The target is O-methyltransferase MSMEG_5073, a bacterial protein, and the binder is a nanobody, numbered sequentially along the chain shown.

Target sequence: MQHAWQEVDEYLERCLACQDDNLTQTLALNAERGLPAFDVSPLQGQFLTLMAQISGARRVLEIGTLGGFSTQYLARALPEDGRVVTLEKEPANAAVAQENLQRAGLLDRVSIVVGAAAQTLPTLQSQPPFDLTFIDADKQNSLLYLQWAIKLSRTAA

Starting nanobody: QVQLVESGGGSVQPGESLRLSCQASGRVSSIPGMAWYRQAPGKQRELVARITSDGEPYYGDSAWGRFTISRDNTRNTVYLQMTSLNVEDTAVYYCNGEFDPNPRGTITYLYWGRGTQVTVSS

Predicted complex (target, then binder):
Amino acid sequence: MQHAWQEVDEYLERCLACQDDNLTQTLALNAERGLPAFDVSPLQGQFLTLMAQISGARRVLEIGTLGGFSTQYLARALPEDGRVVTLEKEPANAAVAQENLQRAGLLDRVSIVVGAAAQTLPTLQSQPPFDLTFIDADKQNSLLYLQWAIKLSRTAA
Amino acid sequence: QVQLVESGGGSVQPGESLRLSCQASGRVSSIPGMAWYRQAPGKQRELVARITSDGEPYYGDSAWGRFTISRDNTRNTVYLQMTSLNVEDTAVYYCNGEFDPNPRGTITYLYWGRGTQVTVSS
Repeated sequence: MQHAWQEVDEYLERCLACQDDNLTQTLALNAERGLPAFDVSPLQGQFLTLMAQISGARRVLEIGTLGGFSTQYLARALPEDGRVVTLEKEPANAAVAQENLQRAGLLDRVSIVVGAAAQTLPTLQSQPPFDLTFIDADKQNSLLYLQWAIKLSRTAA
Repeated sequence: QVQLVESGGGSVQPGESLRLSCQASGRVSSIPGMAWYRQAPGKQRELVARITSDGEPYYGDSAWGRFTISRDNTRNTVYLQMTSLNVEDTAVYYCNGEFDPNPRGTITYLYWGRGTQVTVSS
């Protein structure tokens, strides 16, 4: 049963062209550098791109960068003056994400903030509010991440 | 590696003033943007004030009009002058610094001090 869903996902990914060379190289570098394979699927990544585009997002908060795979889907959905701010606990992961984003030509649209999210989230209070927040981090702190996401998000006027 | 050391905290009465200091040490080839945050028991850590390397201040809502942030680049020290203190200002005050070690990157590393307690009570 799970094999059948994996085969369907792989087929849809090929048909929809959800992944390009930069994204493929991102997964390869992440694996080479020993990052865990917790990245979203290319279909899930394309969904993030679509949600950012439909909402007209200009500022996106990501909690949990890892090697920057989902970050690329978010960043390329933004207008030229858009910004993804992504929070990553591990400096080694952030360094890998920077390499991947630089190769993809997206580094000018992304700010990576290194540190535990409990410590990095408060530093975002002085920035313009976020239009979209993607939480892809540990379950143990999900309530904290949600509370901050609400506080840092643009409120409907 | 950068270390931040706060000093100047203590107990004061409402209406009094207090000056906090934060000295950055270690490998500080360029002085980053520095800030003061505070955290009262049971509350989230909040921005008090931020100052750029060029000396441009920014104040959080709780500090506006009462607190002044300044920096001495020759000593790598940032100050927070607090006046007209009230009980709601009781908190641990943390110094924060942002550092980007890679001039071609957009990674920001955050450095935090251990905090200094400010207590305002009558």

Everything below, structures and outcomes alike, comes from computation rather than measurement, so any of these binding effects could turn out to be wrong.

**Round 1: G to N at 105, I to M at 107**

Both changes fell in CDR3 of the starting sequence. G105 only grazed the target's Q98 and L107, while I107 packed against A94 and Q98, which sit on helices, and I112 on a strand. The pair was predicted to bind far more weakly, so the parent sequence stayed as it was. The model gave no dependable placement for either new residue. Methionine is greasy like isoleucine but more flexible, which may have suited this pocket less well, though the asparagine came along with it and could share the blame.

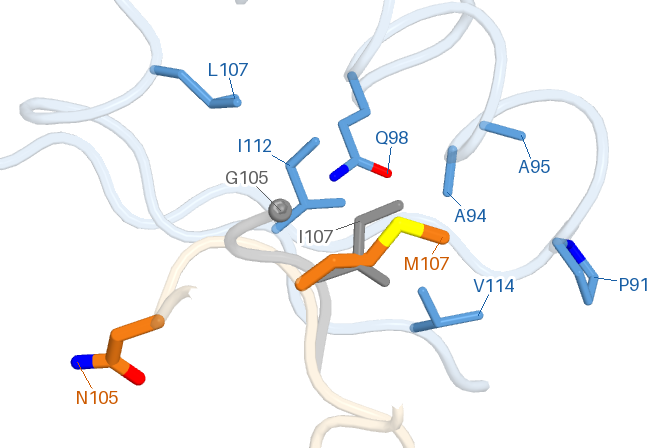
Close-up of I to M at 107 and G to N at 105, with the old side chains gray, the new ones orange and target residues including A94, Q98, L107 and I112 blue. Each close-up shows one of several predicted models, with close polar atoms joined by dashes; the text goes by what most predictions agree on, which may be fewer bonds.

**Round 2: I to H at 107, Y to I at 109, L to S at 110**

This round changed three CDR3 residues. In the parent, I107 packed on A94, Q98 and I112, Y109 covered V114, and L110 sat against V113, T120 and T123. The triple change ranked far lower and was dropped. Its new contacts could not be read with any confidence. A plausible reason is that histidine and serine brought polarity to spots where the parent had greasy side chains, but the three effects can't be separated.

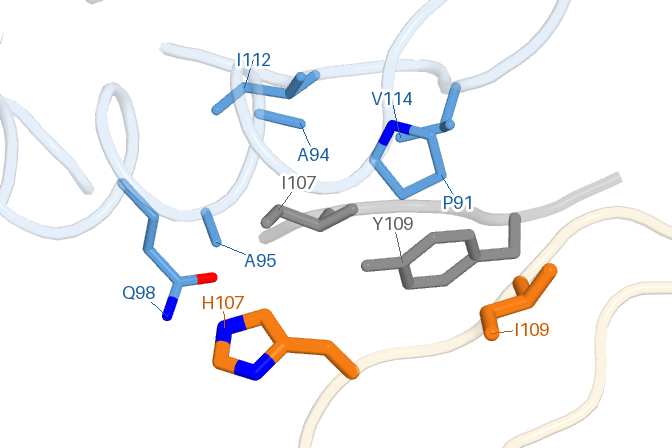
Close-up of I to H at 107 and Y to I at 109, laid onto the earlier design's pose, with target residues including A94, Q98, I112 and V114.

**Round 3: G to P at 105, T to G at 108, Y to R at 109**

Again all three positions were in CDR3. G105 had only slight contact with Q98 and L107. T108 paired through its backbone with the backbones of I112 and V114, and Y109 packed on V114. The combination was expected to hurt binding badly, and the parent sequence was kept. No trustworthy contacts came out of the model. Putting a charged arginine where tyrosine had covered a valine is one likely problem, but proline and glycine also alter how a loop can bend.

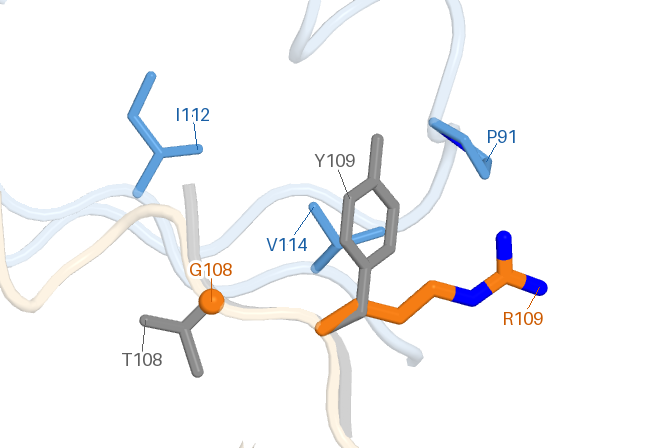
Close-up of T to G at 108 and Y to R at 109, laid onto the earlier design's pose, with target residues P91, I112 and V114.

**Round 4: N to K at 96**

A single change this time, near the start of CDR3. N96 made only light contact with T123, a helix residue on the target. Lysine there ranked far lower than the parent, which remained in place. The lysine's own contacts were too uncertain to describe. Since nothing else changed, the drop belongs to this substitution, perhaps because lysine is longer and charged where a small neutral side chain had been.

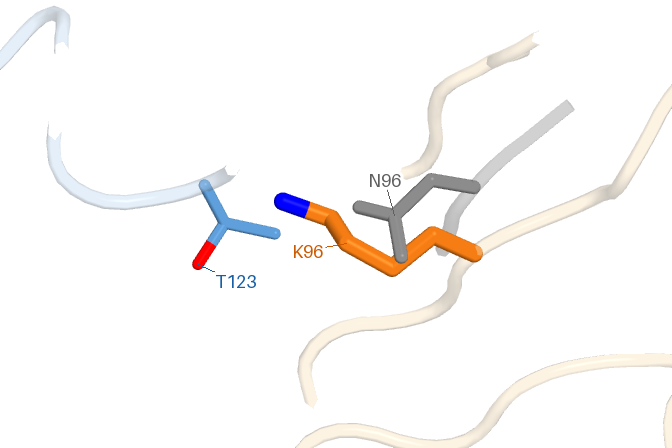
Close-up of N to K at 96, with target residue T123.

**Round 5: R to K at 104, G to V at 105, T to L at 106**

These three neighbors lie in CDR3. R104 brushed L107, and G105 brushed Q98 and L107. T106 did much more: it packed on L107, its side chain hydrogen-bonded to the backbone of V110, and its backbone paired with that of I112. The trio was predicted to bind more weakly, and it was not carried forward. The new residues had no settled contacts. Leucine's side chain cannot hydrogen-bond as threonine's did, which probably contributed.

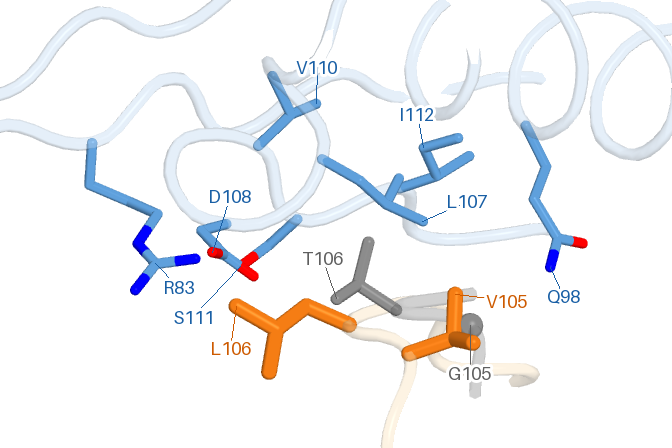
Close-up of T to L at 106 and G to V at 105, with target residues including Q98, L107, V110 and I112.

**Round 6: G to S at 105, T to N at 106, L to I at 110**

The parent was still the starting sequence, with G105 barely in contact, T106 bonded to V110 and I112 and packed on L107, and L110 against V113, T120 and T123. With all three changes, the design ranked far higher and became the new parent sequence. S105 now packed on Q98. N106 kept the threonine's contacts and added a side-chain hydrogen bond to the backbone of L107. I110 touched the same residues as leucine had, and the unchanged W112 gained hydrogen bonds to Q119. Asparagine's polar amide is a likely contributor, but the round doesn't isolate it.

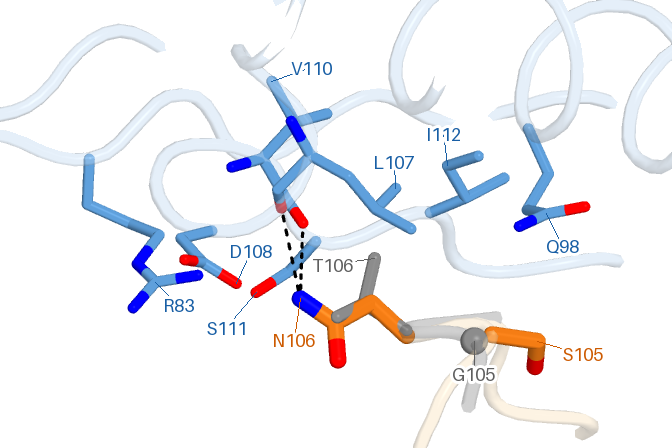
Close-up of T to N at 106 and G to S at 105, with target residues including Q98, L107, V110 and I112.

**Round 7: R to L at 50, R to W at 104**

One change was in CDR2 and one in CDR3. R50 hydrogen-bonded to S126, in a loop of the target, and R104 lightly touched L107. Replacing both arginines was expected to hurt a great deal, so the parent sequence from round 6 stood. Neither new side chain could be placed reliably. Leucine cannot replace the hydrogen bond to S126, which may be part of the story, though the bulky tryptophan is an equally open suspect.

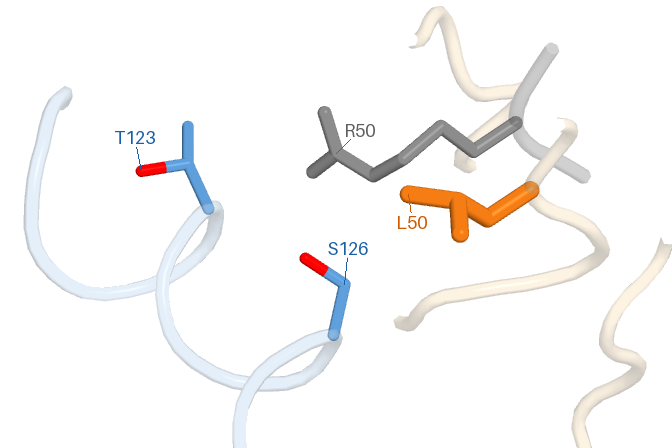
Close-up of R to L at 50, with target residues T123 and S126.

**Round 8: F to V at 99, S to N at 105**

F99, in CDR3, had no steady contact with the target, while S105 packed on Q98. The double change was predicted to bind more tightly, and both residues were carried forward. V99 still made no steady contact. N105 packed on Q98 and also hydrogen-bonded to it, while I107 lost its packing on A94. The extra polar contact may have helped, but the contacts say nothing about what the smaller residue at 99 contributed.

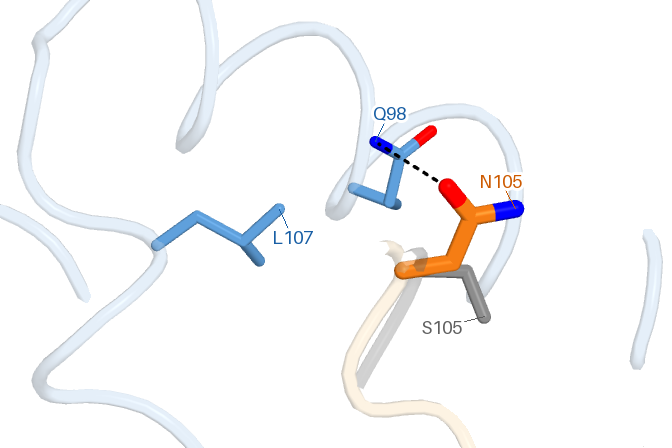
Close-up of S to N at 105, with target residues Q98 and L107.

**Round 9: G to A at 33**

This was a lone change in CDR1, at a residue with no steady target contact. It ranked higher than its parent, and A33 joined the parent sequence. The alanine didn't touch the target either. The one recorded gain was elsewhere, where framework residue L47 now packed on Q125. The benefit can be assigned to this substitution, but the contacts don't show how it arose.

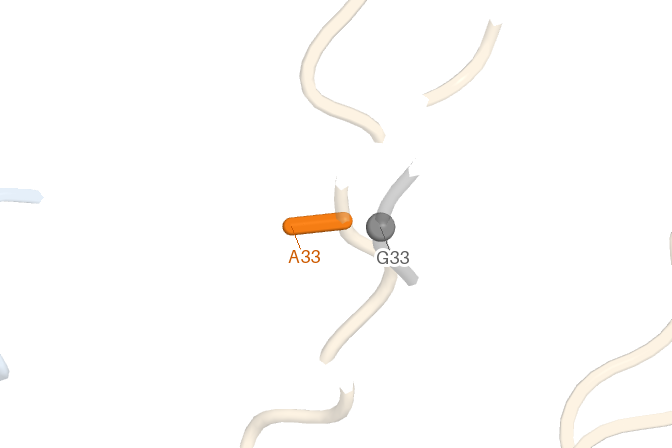
Close-up of G to A at 33, where no target residue is close enough to be drawn.

**Round 10: N to Y at 96**

Position 96 was changed alone once more. N96 still had only a slight contact with T123. Tyrosine was predicted to weaken binding severely, and the parent sequence was left alone. The new ring did pack on T123, and R50 hydrogen-bonded to S126. However, I110 lost V113 and T123 and packed on Q119 instead. The likely reading is that a side chain this large crowded its surroundings, which would also fit the poor result with lysine.

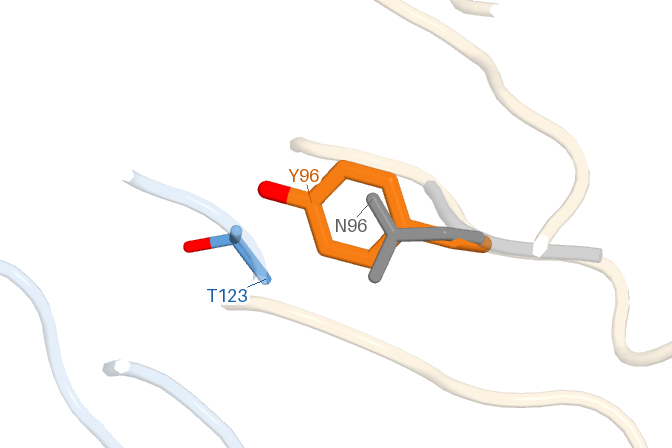
Close-up of N to Y at 96, with target residue T123.

**Round 11: R to T at 50, T to I at 108, Y to L at 109**

In the current parent, R50 just reached S126, T108 made its backbone pairings with I112 and V114, and Y109 packed on V114. Together the three changes ranked lower, and none was kept. The contacts looked largely intact: T50 still grazed S126, I108 kept both backbone pairings and added packing on V113, and L109 stayed on V114. Nothing in that list explains the loss.

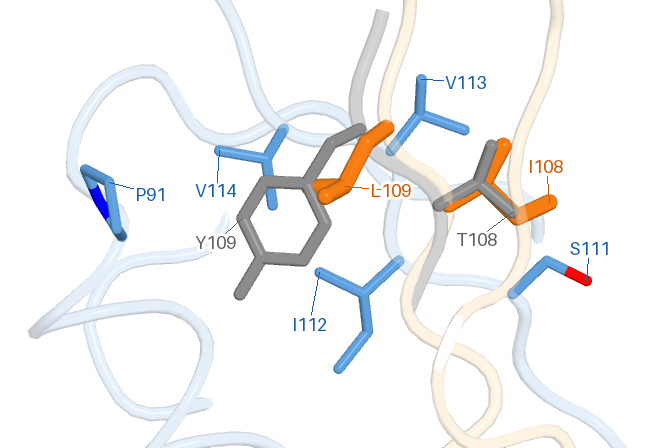
Close-up of T to I at 108 and Y to L at 109, with target residues including I112, V113 and V114.

**Round 12: N to Y at 106, T to G at 108**

N106 packed on L107, its side chain hydrogen-bonded to the backbones of L107 and V110, and its own backbone paired with I112. T108 paired with I112 and V114 through its backbone. This pair of changes was expected to be strongly harmful, and the parent sequence held. Y106 packed on L107 and D108 and kept the pairing with I112, but both side-chain hydrogen bonds were gone. G108 kept its pairings, and N105 lost its packing on Q98. Losing the amide's bonds is the most visible cost.

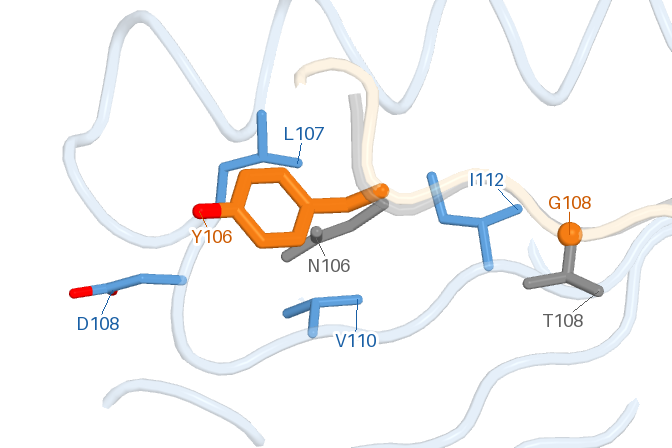
Close-up of N to Y at 106 and T to G at 108, with target residues L107, D108, V110 and I112.

**Round 13: N to G at 105, I to N at 110**

N105 packed on Q98, and I110 packed on V113, T120 and T123. Swapping both left the predicted binding about level with the parent, so neither was adopted. G105 hydrogen-bonded to Q98 through its backbone. N110 kept only T123, and W112 lost its packing on Q119 and its hydrogen bond to that residue's backbone, while R45 gained packing on P122. Gains and losses may have roughly cancelled.

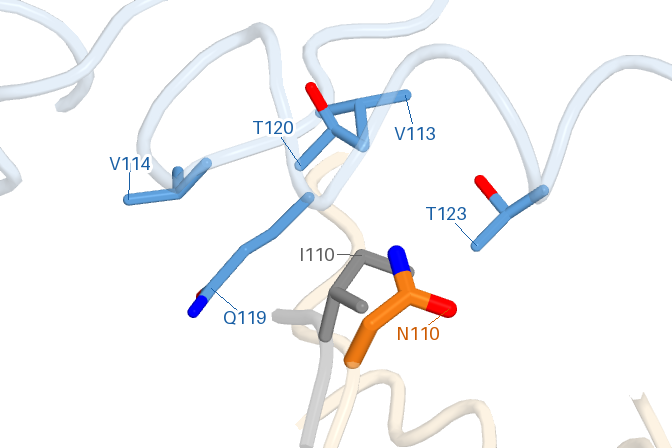
Close-up of I to N at 110, with target residues including V113, Q119, T120 and T123.

**Round 14: I to T at 107, T to N at 108, I to L at 110**

Here I107 packed on Q98 and I112, T108 held its backbone pairings with I112 and V114, and I110 covered V113, T120 and T123. The triple change ranked far below the parent sequence, which was retained. T107 hydrogen-bonded to Q98 and packed on I112. N108 and L110 kept the contacts of the residues they replaced. Y58 gained a hydrogen bond to the backbone of Q125, but R45 lost its own backbone bond there, and N106 lost L107 packing and its bond to V110. Threonine is smaller and less greasy than isoleucine, which may have loosened this region.

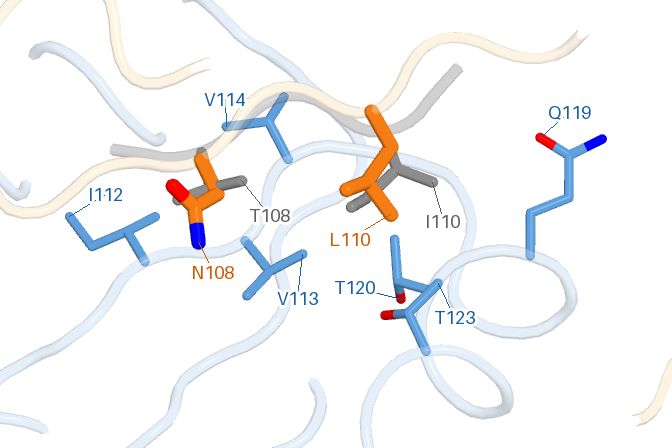
Close-up of I to L at 110 and T to N at 108, with target residues including I112, V113, V114 and T123.

**Round 15: N to T at 105**

Only one residue changed, and N105 had been packing on Q98. Threonine came out even with the parent in predicted binding, so asparagine stayed. T105 also packed on Q98, and I107 regained contact with A94. Both side chains are modest in size and polar, which probably explains why they were interchangeable here.

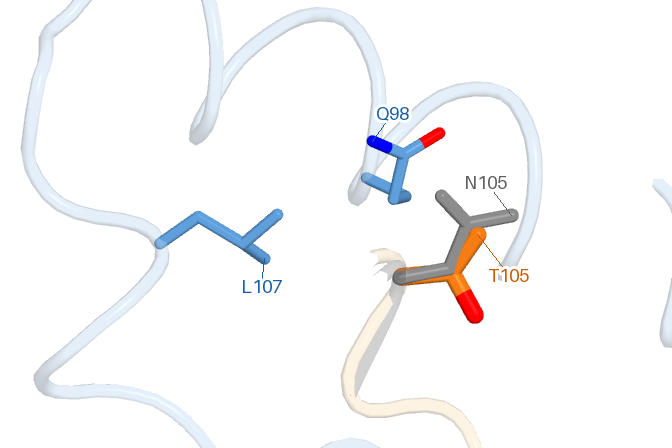
Close-up of N to T at 105, with target residues Q98 and L107.

**Round 16: Y to R at 58, N to D at 106, I to L at 110**

Y58, in CDR2, packed on S126. N106 held L107, V110 and I112 as before, and I110 sat on V113, T120 and T123. The combination was predicted to bind far more weakly and was set aside. R58 packed on S126 and Q127 and hydrogen-bonded to the backbone of S126. L110 matched isoleucine's contacts. D106 formed a salt bridge with R83 and kept its backbone pairing with I112, but lost the rest. The new charge pair apparently didn't make up for those losses.

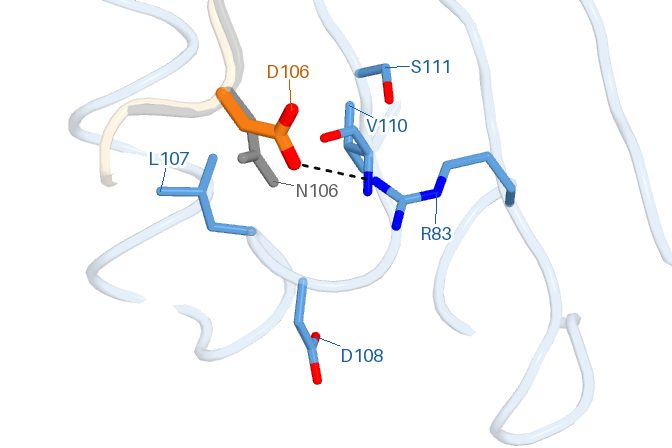
Close-up of N to D at 106, with target residues including R83, L107, D108 and V110.

**Round 17: Y to T at 58, N to S at 105, N to D at 106**

The parent contacts were Y58 on S126, N105 on Q98, and N106 on L107, V110 and I112. This set ranked lower, leaving the parent sequence unchanged. T58 hardly reached S126, and S105 only skimmed Q98 and L107. D106 kept just its backbone pairing with I112, without a salt bridge this time. Y109 picked up packing on P91. Swapping a neutral amide for an acid again coincided with lost side-chain bonds, and the smaller residue at 58 may have added to the deficit.

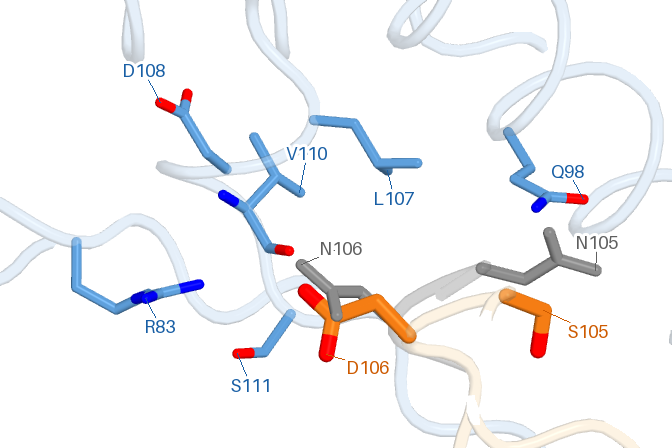
Close-up of N to D at 106 and N to S at 105, with target residues including R83, Q98, L107 and V110.

**Where it ended up**

The best design was the parent sequence set in round 9. It carried A33, V99, N105, N106 and I110, and ranked far higher than the start.

Final nanobody: QVQLVESGGGSVQPGESLRLSCQASGRVSSIPAMAWYRQAPGKQRELVARITSDGEPYYGDSAWGRFTISRDNTRNTVYLQMTSLNVEDTAVYYCNGEVDPNPRNNITYIYWGRGTQVTVSS

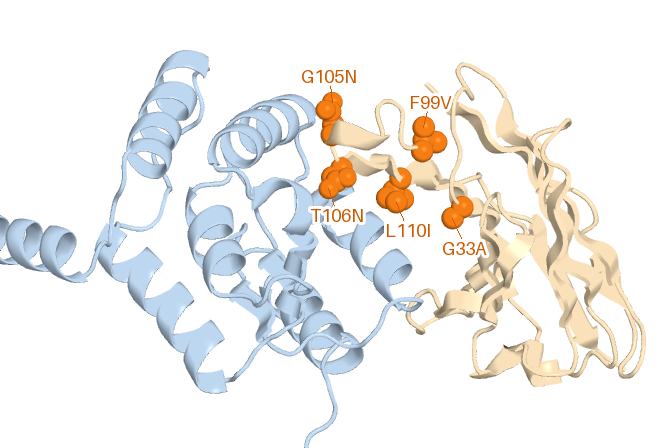
The whole final complex, with the target pale blue, the binder pale orange and the side chains that differ from the start shown as orange spheres.

**What this target wants from a binder**

The predictions favor a CDR3 that runs along the target's strand from V110 to V114, with greasy and polar side chains each in their place.

At 106, they favor asparagine, which reaches the backbones of L107 and V110. Leucine, tyrosine and aspartate all appeared in losing sets, though never alone. At 107, isoleucine against Q98 and I112 looks worth keeping, since methionine, histidine and threonine each came with a loss, again in company. At 108, the backbone pairing matters to the pose, but it survived several side chains in designs that still ranked lower, so it isn't enough by itself. Tyrosine at 109 covers V114, and no set that replaced it did well.

Position 105 is more forgiving: asparagine and threonine were level, and glycine was tolerated alongside another change. At 110, isoleucine or leucine can cover V113, T120 and T123. Asparagine held level in one pair, so a greasy residue is a sensible default rather than a proven need.

The clearest warning is at 96, where lysine and tyrosine each failed alone: keep the small asparagine. The clearest gain away from the contacts is alanine at 33. Valine at 99 is reasonable, but was never tested by itself.

Around the edge, R50 and Y58 sit near S126, and replacing either always coincided with a lower rank, though other changes were present. Framework residues Y37, Q44, R45, L47 and W112 also touch the target in the final model. They were never varied, so the cautious choice is to leave them alone.